Mutating a minibinder against a Ubiquitin-like protease family domain

The target was the Ubiquitin-like protease family profile domain-containing protein of Phaseolus angularis.

Target sequence: MAGFSGQTIRTCLSVLQLWNLYLHHLCIERRNATIYGFLHPIIIQSVGNISKKVQKYLIEMFEKARKEVYLAPYLHKGHWQLLVIVPHRSLVVLLCSLHKKANTLSIKNILEASLEAHSRLWGVSSVFRKKMQIITPNCRRQLDSYECGYYMMKHMHTIICTNITESWNTVYQPINYNIV

Starting binder sequence: NMGEKMKKEMSEEKKEAYKEMLSFIDKHSEELSEEDKKEARKIKDEEGALGAAFYLKFVIQEKLAAKQ

A model of the two together, with the target as the first chain:
């Protein structure tokens, strides 16, 4: 195969599941486990083939876990990105170290449908439901030569450790990340 | 405590990913300064072995990237 193997991708997904486990317990220790939720990396990556299944998963997560902010690793064309989903604001924050545009977000229609359904189930009439917004804060450009999206994982850790829940464009000005 | 709790919650796939992470750290242990190891021990005491392992993996990855 052209220098790639399914084993490498499977290994990354297992590391990200392990990362999610670690971050969940970190949230518990930091007393912000009610704020941050984590989407299953494997389910999100299957968008192209089972879009209704991904939509159902998202709606159920929003309804059952009731978190303010959801963190979702997302792989698109070999580049890891972090989707930050804020359901009550119908907001998606795309954190990508390669500064790719929103047109690289193949899950966009599924996210929009899921957020609209969530808003409807929450009792917001169609007249007052906000259209989904996607923002792409100006993250520092960083080469992603690491397995499993190293900079994407650092974003997740920083968000949790600094309690970021809003003002995403302001908070994501260039900052110096000394350690994870 | 947190490290033991997380071990009980780990599937076989997560256990294998953890072992591979430790192998990566061992392979590149020469990249780690004494300060890096001291910080990892602090993290291990405060957050458990899994947090320390991720810290060391990230430190190594940053140092390897800096050589390119």
């Amino acid at each position: 195969m052209a220098g790639f193997s399914g084993q490498t991708i499977r290994t990354c997904l297992s590391v990200l599941q392990l990362w999610n486990l670690y971050l969940h317990h970190l949230c518990i220790e930091r007393r912000n486990a009610t704020i941050y939720g984590f989407l299953h990396p494997i389910i999100i990556q299957s968008v192209g083939n089972i879009s209704k299944k991904v939509q159902k998963y998202l709606i159920e997560m929003f309804e059952k876990a009731r978190k303010e902010v959801y963190l979702a690793p997302y792989l698109h064309k070999g580049h890891w990105q972090l989707l930050v989903i804020v359901p009550h604001r119908s907001l998606v924050v795309l954190l990508c170290s390669l500064h790719k545009k929103a047109n690289t977000l193949s899950i966009k229609n599924i996210l929009e449908a899921s957020l609209e359904a969530h808003s409807r189930l929450w009792g917001v009439s169609s007249v007052f439901r906000k259209k989904m917004q996607i923002i792409t804060p100006n993250c520092r450009r960083q080469l992603d030569s690491y397995e499993c999206g190293y900079y994407m994982m650092k974003h997740m850790h920083t968000i949790i450790c600094t309690n970021i829940t809003e003002s995403w464009n302001t908070v994501y000005q260039p900052i110096n990340y000394n350690i994870v | 405590n947190m490290g033991e709790k997380m071990k009980k919650e780990m599937s076989e796939e997560k256990k294998e990913a953890y072992k591979e992470m430790l192998s990566f750290i061992d392979k590149h242990s020469e990249e780690l300064s004494e300060e890096d190891k001291k910080e990892a021990r602090k993290i291990k005491d405060e957050e458990g072995a899994l947090g320390a392992a991720f810290y060391l993996k990230f430190v190594i990855q940053e140092k390897l990237a800096a050589k390119q």

The structures and binding effects described here, however plausible, were all computed and none was measured.

1. The first candidate carried F58I, and the predicted effect was strongly negative. In the starting design, F58 on the binder's fourth helix lay against target residues W19, Y150 and M153. With isoleucine there, the binder could not be placed on the target with any certainty. Two aromatic side chains and a methionine make a natural setting for a phenyl ring, and a shorter, branched side chain probably could not fill the same space. The starting design remained the baseline.

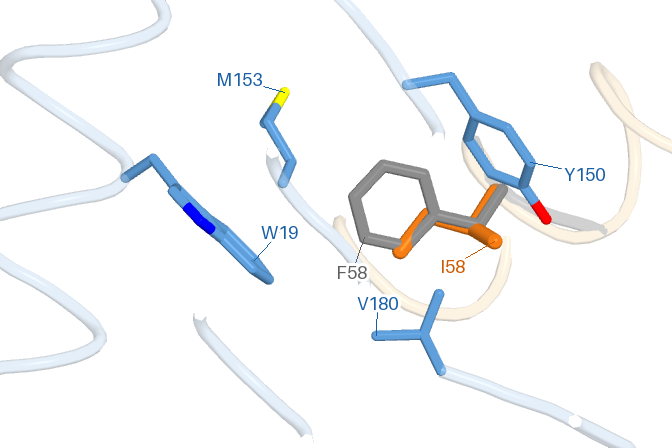
F58I is shown with the variant laid onto the earlier design's pose near target W19, Y150, M153 and V180, with the old side chain in gray, the new one in orange and the target's residues in blue. Only one of the repeated predictions is pictured each time, with dashes for its possible hydrogen bonds; a bond that most other predictions lack is treated as absent in the text.

2. E47D was predicted to impair binding and was set aside. E47, on the binder's third helix, had formed a hydrogen bond with target Y22. Aspartate has the same charge on a chain one carbon shorter, and in the model it gave up that bond and sat near the target's E29, another negative charge. Binder M6 also lost touch with target L21, and binder M10 with target L18. The extra reach of glutamate seemed to be what brought the carboxylate to a suitable partner.

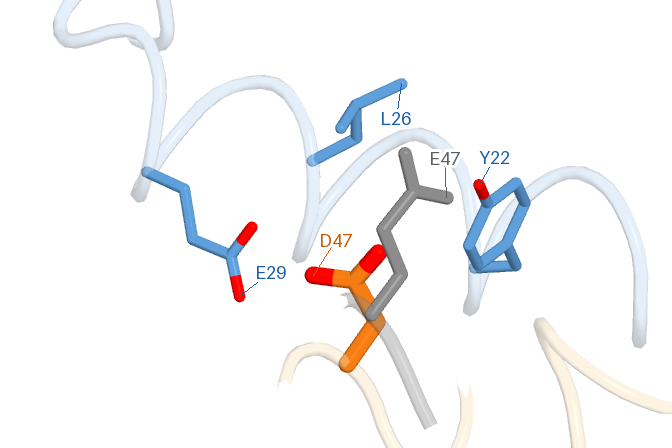
The E47D mutation is shown with target Y22, L26 and E29.

3. With F54Y, the candidate was far inferior by the score, and the baseline stood. F54, one turn before F58 on the binder's fourth helix, had nestled among target V15, L18, W19 and M153. The tyrosine variant gave no reliable binding arrangement. Tyrosine adds only a hydroxyl, but that group needs both room and a hydrogen-bonding partner, and this nonpolar patch may have offered neither.

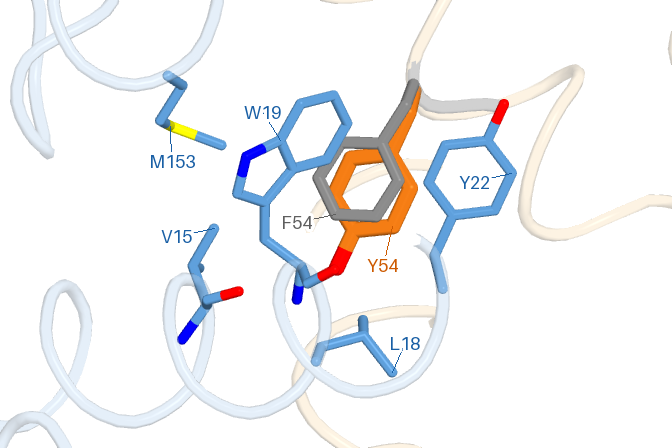
F54Y is shown with the variant laid onto the earlier design's pose, beside target V15, L18, W19, Y22 and M153.

4. E9S was expected to hurt binding and was not kept. E9, on the binder's first helix, had made a hydrogen bond to target H25, whereas serine made no lasting contact with the target. The binder also shifted its position, so that its M2 left target H25 and its M6 left target L21 and Y22. Serine can form hydrogen bonds but has little reach, and the glutamate's link to H25 may have helped hold the whole first helix in place.

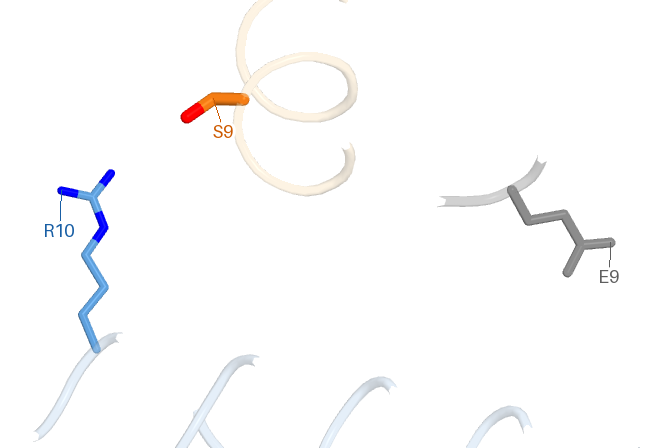
E9S is shown with the old binder laid onto the new pose and target R10 drawn.

5. The next mutation, F58L, was predicted to be highly deleterious and was dropped. The binder's ring had rested against target W19, Y150 and M153, and with leucine in its place the modelled complex became uncertain. Leucine branches farther from the backbone than isoleucine and suits a helix well, yet it did no better at giving a dependable model. A hydrophobic side chain alone was apparently not enough here.

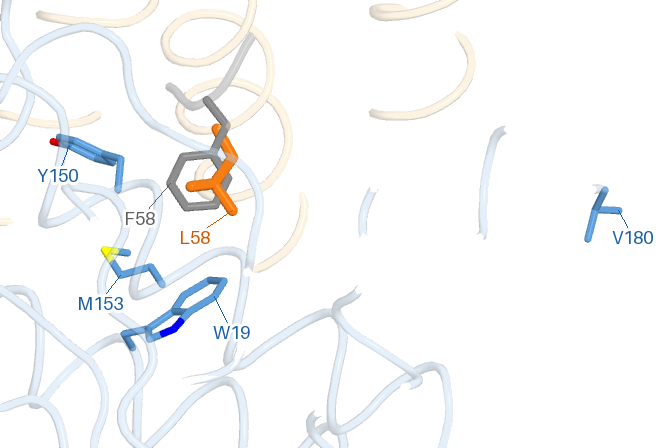
The F58L mutation is shown with target W19, Y150, M153 and V180.

6. For F58W, the predicted effect was sharply negative, leaving the baseline unchanged. Tryptophan kept an aromatic group at the binder position that had faced target W19, Y150 and M153, but no trustworthy placement emerged. Its double ring may simply have been too big. Together with the isoleucine and leucine results, this suggested a site matched to both the size and the flat shape of phenylalanine.

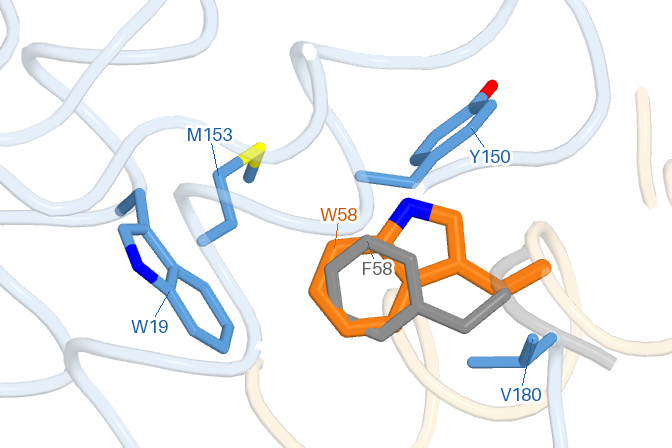
The F58W mutation is shown with target W19, Y150, M153 and V180.

7. F54L was predicted to impair binding severely and was discarded. Where the binder's phenylalanine had touched target V15, L18, W19 and M153, leucine left the docking unresolved. It is just as nonpolar in character, but smaller and not flat, so it probably covered the patch poorly. Since tyrosine had also fared badly, position 54 appeared to need a full ring with no polar addition.

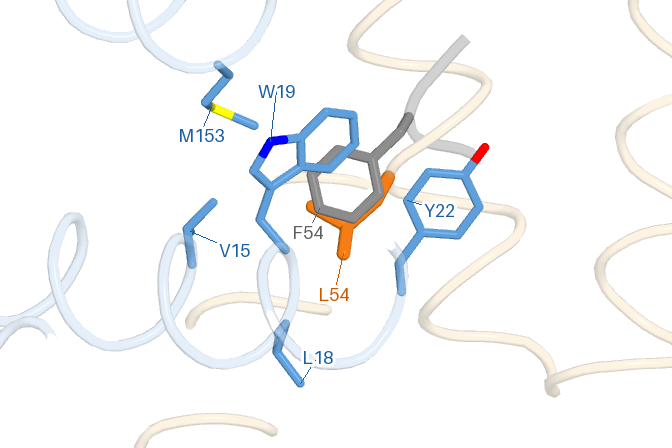
The F54L mutation is shown with target V15, L18, W19, Y22 and M153.

8. Y18F was predicted to improve binding, and it became the new baseline. Y18, on the binder's second helix, had leaned against the target's L18, which the phenylalanine only grazed. Elsewhere, binder M2 gained contact with target L26 and binder E9 with target L21, while binder M10 lost contact with target L18. The new ring's own contact did not explain the gain. Removing a hydroxyl in nonpolar surroundings may have let the binder's helices settle a little differently.

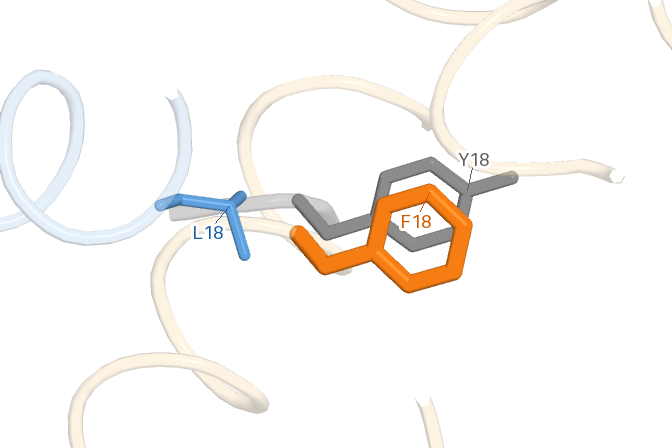
The binder's Y18F mutation is shown with the target's L18.

9. L50M was expected to hurt binding considerably, so the Y18F design stayed as the baseline. L50, near the start of the binder's fourth helix, had touched target L18 and Y22, and in this model methionine reached only L18. Both side chains are hydrophobic and similar in volume, but methionine is unbranched and more flexible. The compact, branched leucine probably made the better fit against this part of the target's helix.

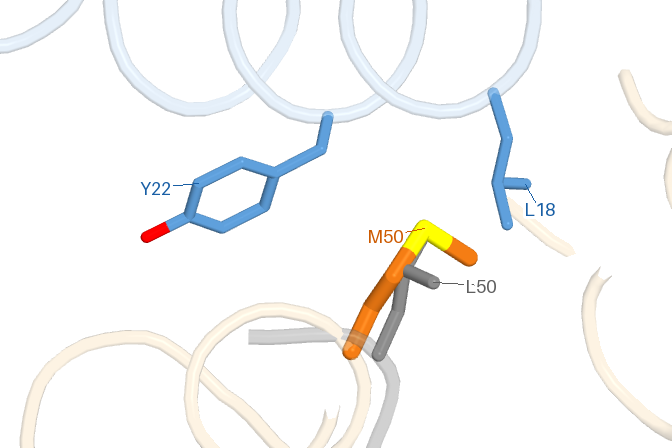
The L50M mutation is shown with target L18 and Y22.

10. The pair K14L + L64M was superior by the score, and both mutations were carried forward. K14, on the binder's second helix, had lain along target Q17 and L18. Leucine kept those contacts and added target S14, while binder M10 regained target L18. Position 64, on the binder's fourth helix, had no persistent target contact as either leucine or methionine. Replacing a charged side chain with a nonpolar one beside target L18 made chemical sense, but the two mutations came together, so neither could be credited alone.

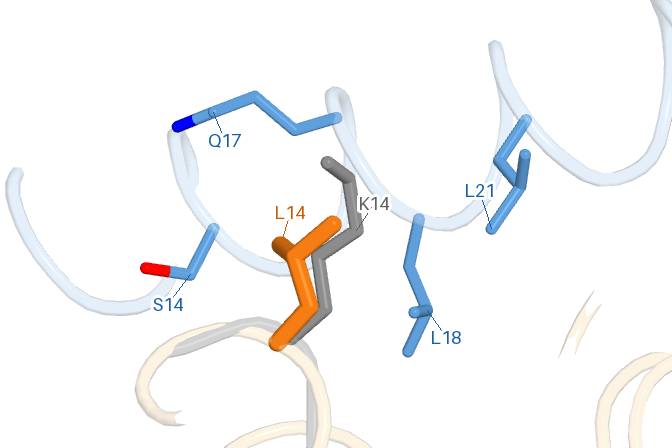
The binder's K14L mutation is shown with target S14, Q17, L18 and L21.

11. K57F was predicted to be strongly deleterious and was not retained. K57, on the binder's fourth helix, had only brushed target Q7, whereas phenylalanine settled against target F4. Other contacts appeared too: binder A17 with target L18, binder Q61 with target Y150, and binder Q68 with target Y146. On the first helix, however, binder M6 and E9 both lost target L21. The new ring may have drawn the binder toward one side of the site at the other side's expense, though the contacts did not clearly account for so large a drop.

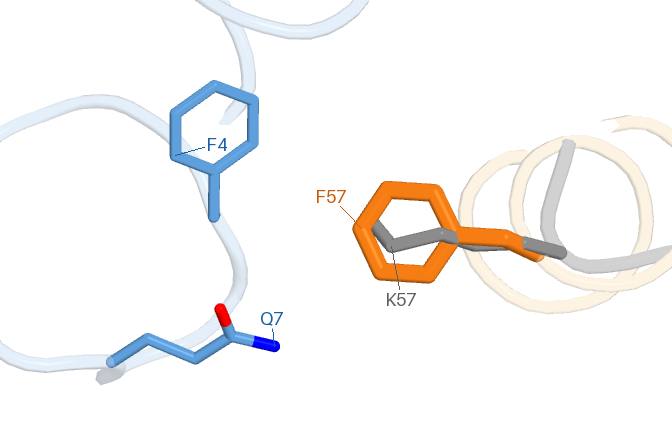
The K57F mutation is shown with target F4 and Q7.

12. The candidate with L50F was much inferior by the score, and the baseline held. The binder's leucine had fitted against target L18 and Y22, but phenylalanine yielded no dependable model of the complex. A rigid, larger ring may have crowded those residues. Along with the methionine result, this pointed to a position that was selective about shape, even among hydrophobic side chains.

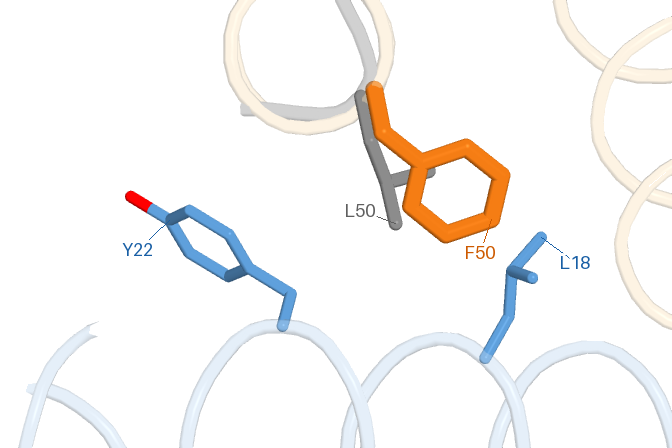
L50F is shown with the variant laid onto the earlier design's pose, beside target L18 and Y22.

13. E9F + L14E was predicted to impair binding greatly, and neither mutation was kept. Binder E9 had touched target L21 and H25 and formed a hydrogen bond with the histidine, while phenylalanine found no stable contact. At binder position 14, glutamate kept target Q17 and L18 but lost S14. Binder M2 also came away from target Y22 and L26, and binder E47 no longer rested against Y22. The missing hydrogen bond and the new charge beside target L18 were both plausible causes, which this candidate could not separate.

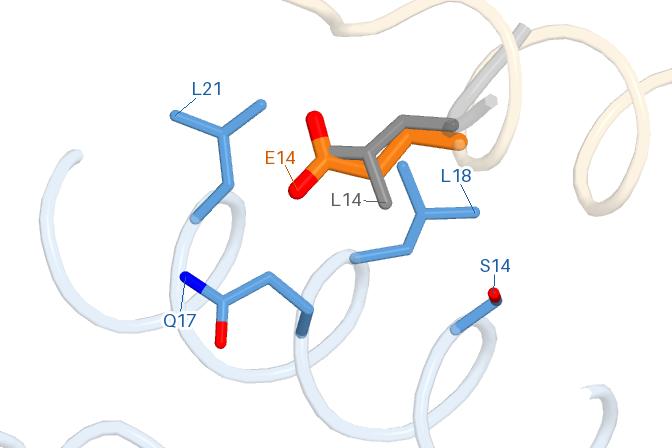
The binder's L14E mutation is shown with target S14, Q17, L18 and L21.

14. L50M was tried again, now on the baseline that included K14L + L64M, and its predicted effect was strongly negative, so leucine stayed. This time the binder's methionine touched both target L18 and Y22, as leucine had, although binder E47 lost its close packing with Y22. The earlier loss of contact between position 50 and Y22 therefore could not be the whole explanation. Methionine seemed able to reach the same neighbours without fitting them as well.

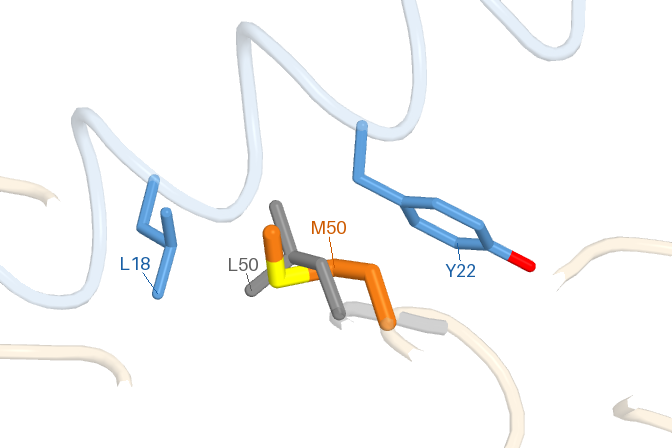
The L50M mutation is shown beside target L18 and Y22.

15. A49E was predicted to be beneficial and joined the baseline. Position 49, at the start of the binder's fourth helix, made no sustained contact with the target before or after, so the contacts did not explain the result. Glutamate is often favorable in the first turn of a helix, where its negative charge complements the helix dipole. It may have steadied the binder just ahead of L50, F54 and F58.

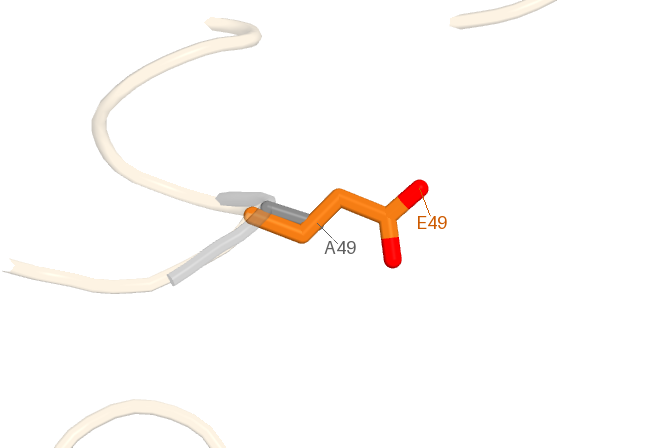
The A49E mutation is shown, with no target residue close enough to be drawn.

16. E9L + A65S was expected to hurt binding badly, and both mutations were discarded. Leucine at binder position 9 lost the glutamate's contacts with target L21 and H25, including the hydrogen bond, and binder M2 lost target Y22, L26 and E29. On the binder's fourth helix, A65 had made no regular target contact in the baseline, and serine only skimmed target Y146. The blame could not be divided with certainty. Still, serine, phenylalanine and leucine at position 9 had each been accompanied by lost M2 contacts, which supported a role for E9 in positioning the first helix.

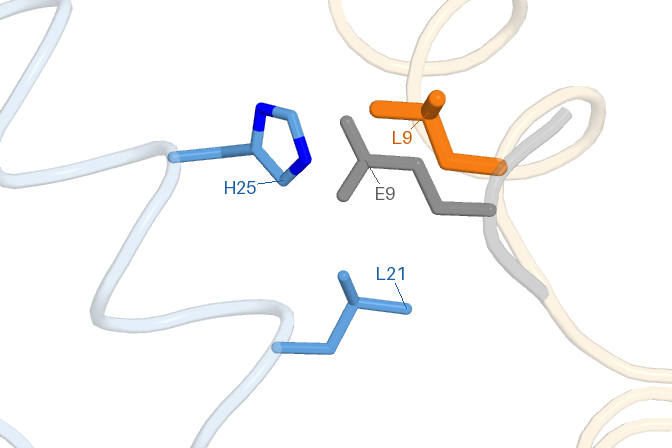
The E9L mutation is shown with target L21 and H25.

17. M2I was inferior by the score and was left out. M2, at the start of the binder's first helix, had stretched across target Y22, H25, L26 and E29, whereas isoleucine touched only E29. The long, flexible methionine could probably follow this surface in a way that a shorter side chain, branched near the backbone, could not. Methionine thus appeared to suit position 2, even though it had fared poorly at position 50.

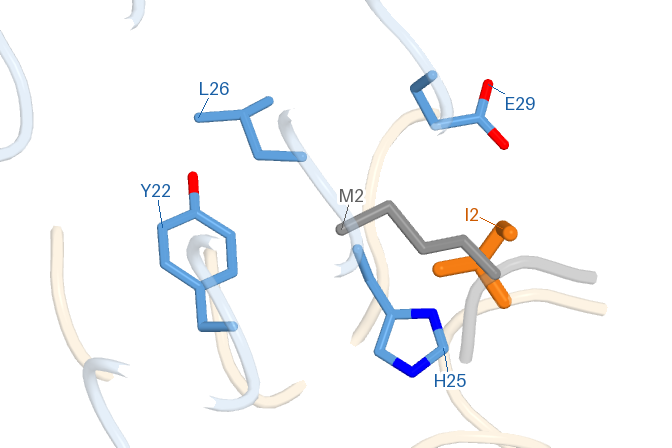
The M2I mutation is shown with target Y22, H25, L26 and E29.

The best design overall was candidate 15, which carried K14L + Y18F + A49E + L64M. It was far superior to the starting design by the score, and its interface was predicted with confidence.

Final binder sequence: NMGEKMKKEMSEELKEAFKEMLSFIDKHSEELSEEDKKEARKIKDEEGELGAAFYLKFVIQEKMAAKQ

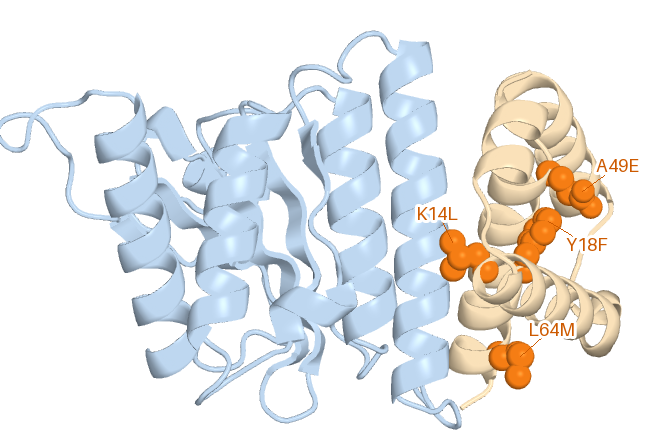
The whole final complex is shown with the target in pale blue, the binder in pale orange and the side chains that differ from the start as orange spheres.

For this target, the predictions favored a closely fitted hydrophobic row on the binder's fourth helix: L50 against target L18 and Y22, F54 among target V15, L18, W19 and M153, and F58 against target W19, Y150 and M153. Even conservative replacements there were predicted to be very costly, namely methionine or phenylalanine at 50, tyrosine or leucine at 54, and isoleucine, leucine or tryptophan at 58.

Around that core, the predictions favored side chains with enough reach: glutamate at binder position 9 for a hydrogen bond to target H25, glutamate at 47 for one to target Y22, and methionine at 2 to span the surface from target Y22 to E29. The final model also had binder M6 against target L21, Y22 and H25, and salt bridges from binder E13 to target R10 and from binder E62 to target K154, though these binder positions were never varied.

The predictions also favored phenylalanine at binder position 18 and glutamate at 49, neither of which made much direct contact. Leucine at 14, beside target L18, was supported only in combination with methionine at 64. They argued against shortening the glutamates at 9 and 47, and against a phenylalanine at 57, which made new contacts and still gave much weaker predicted binding.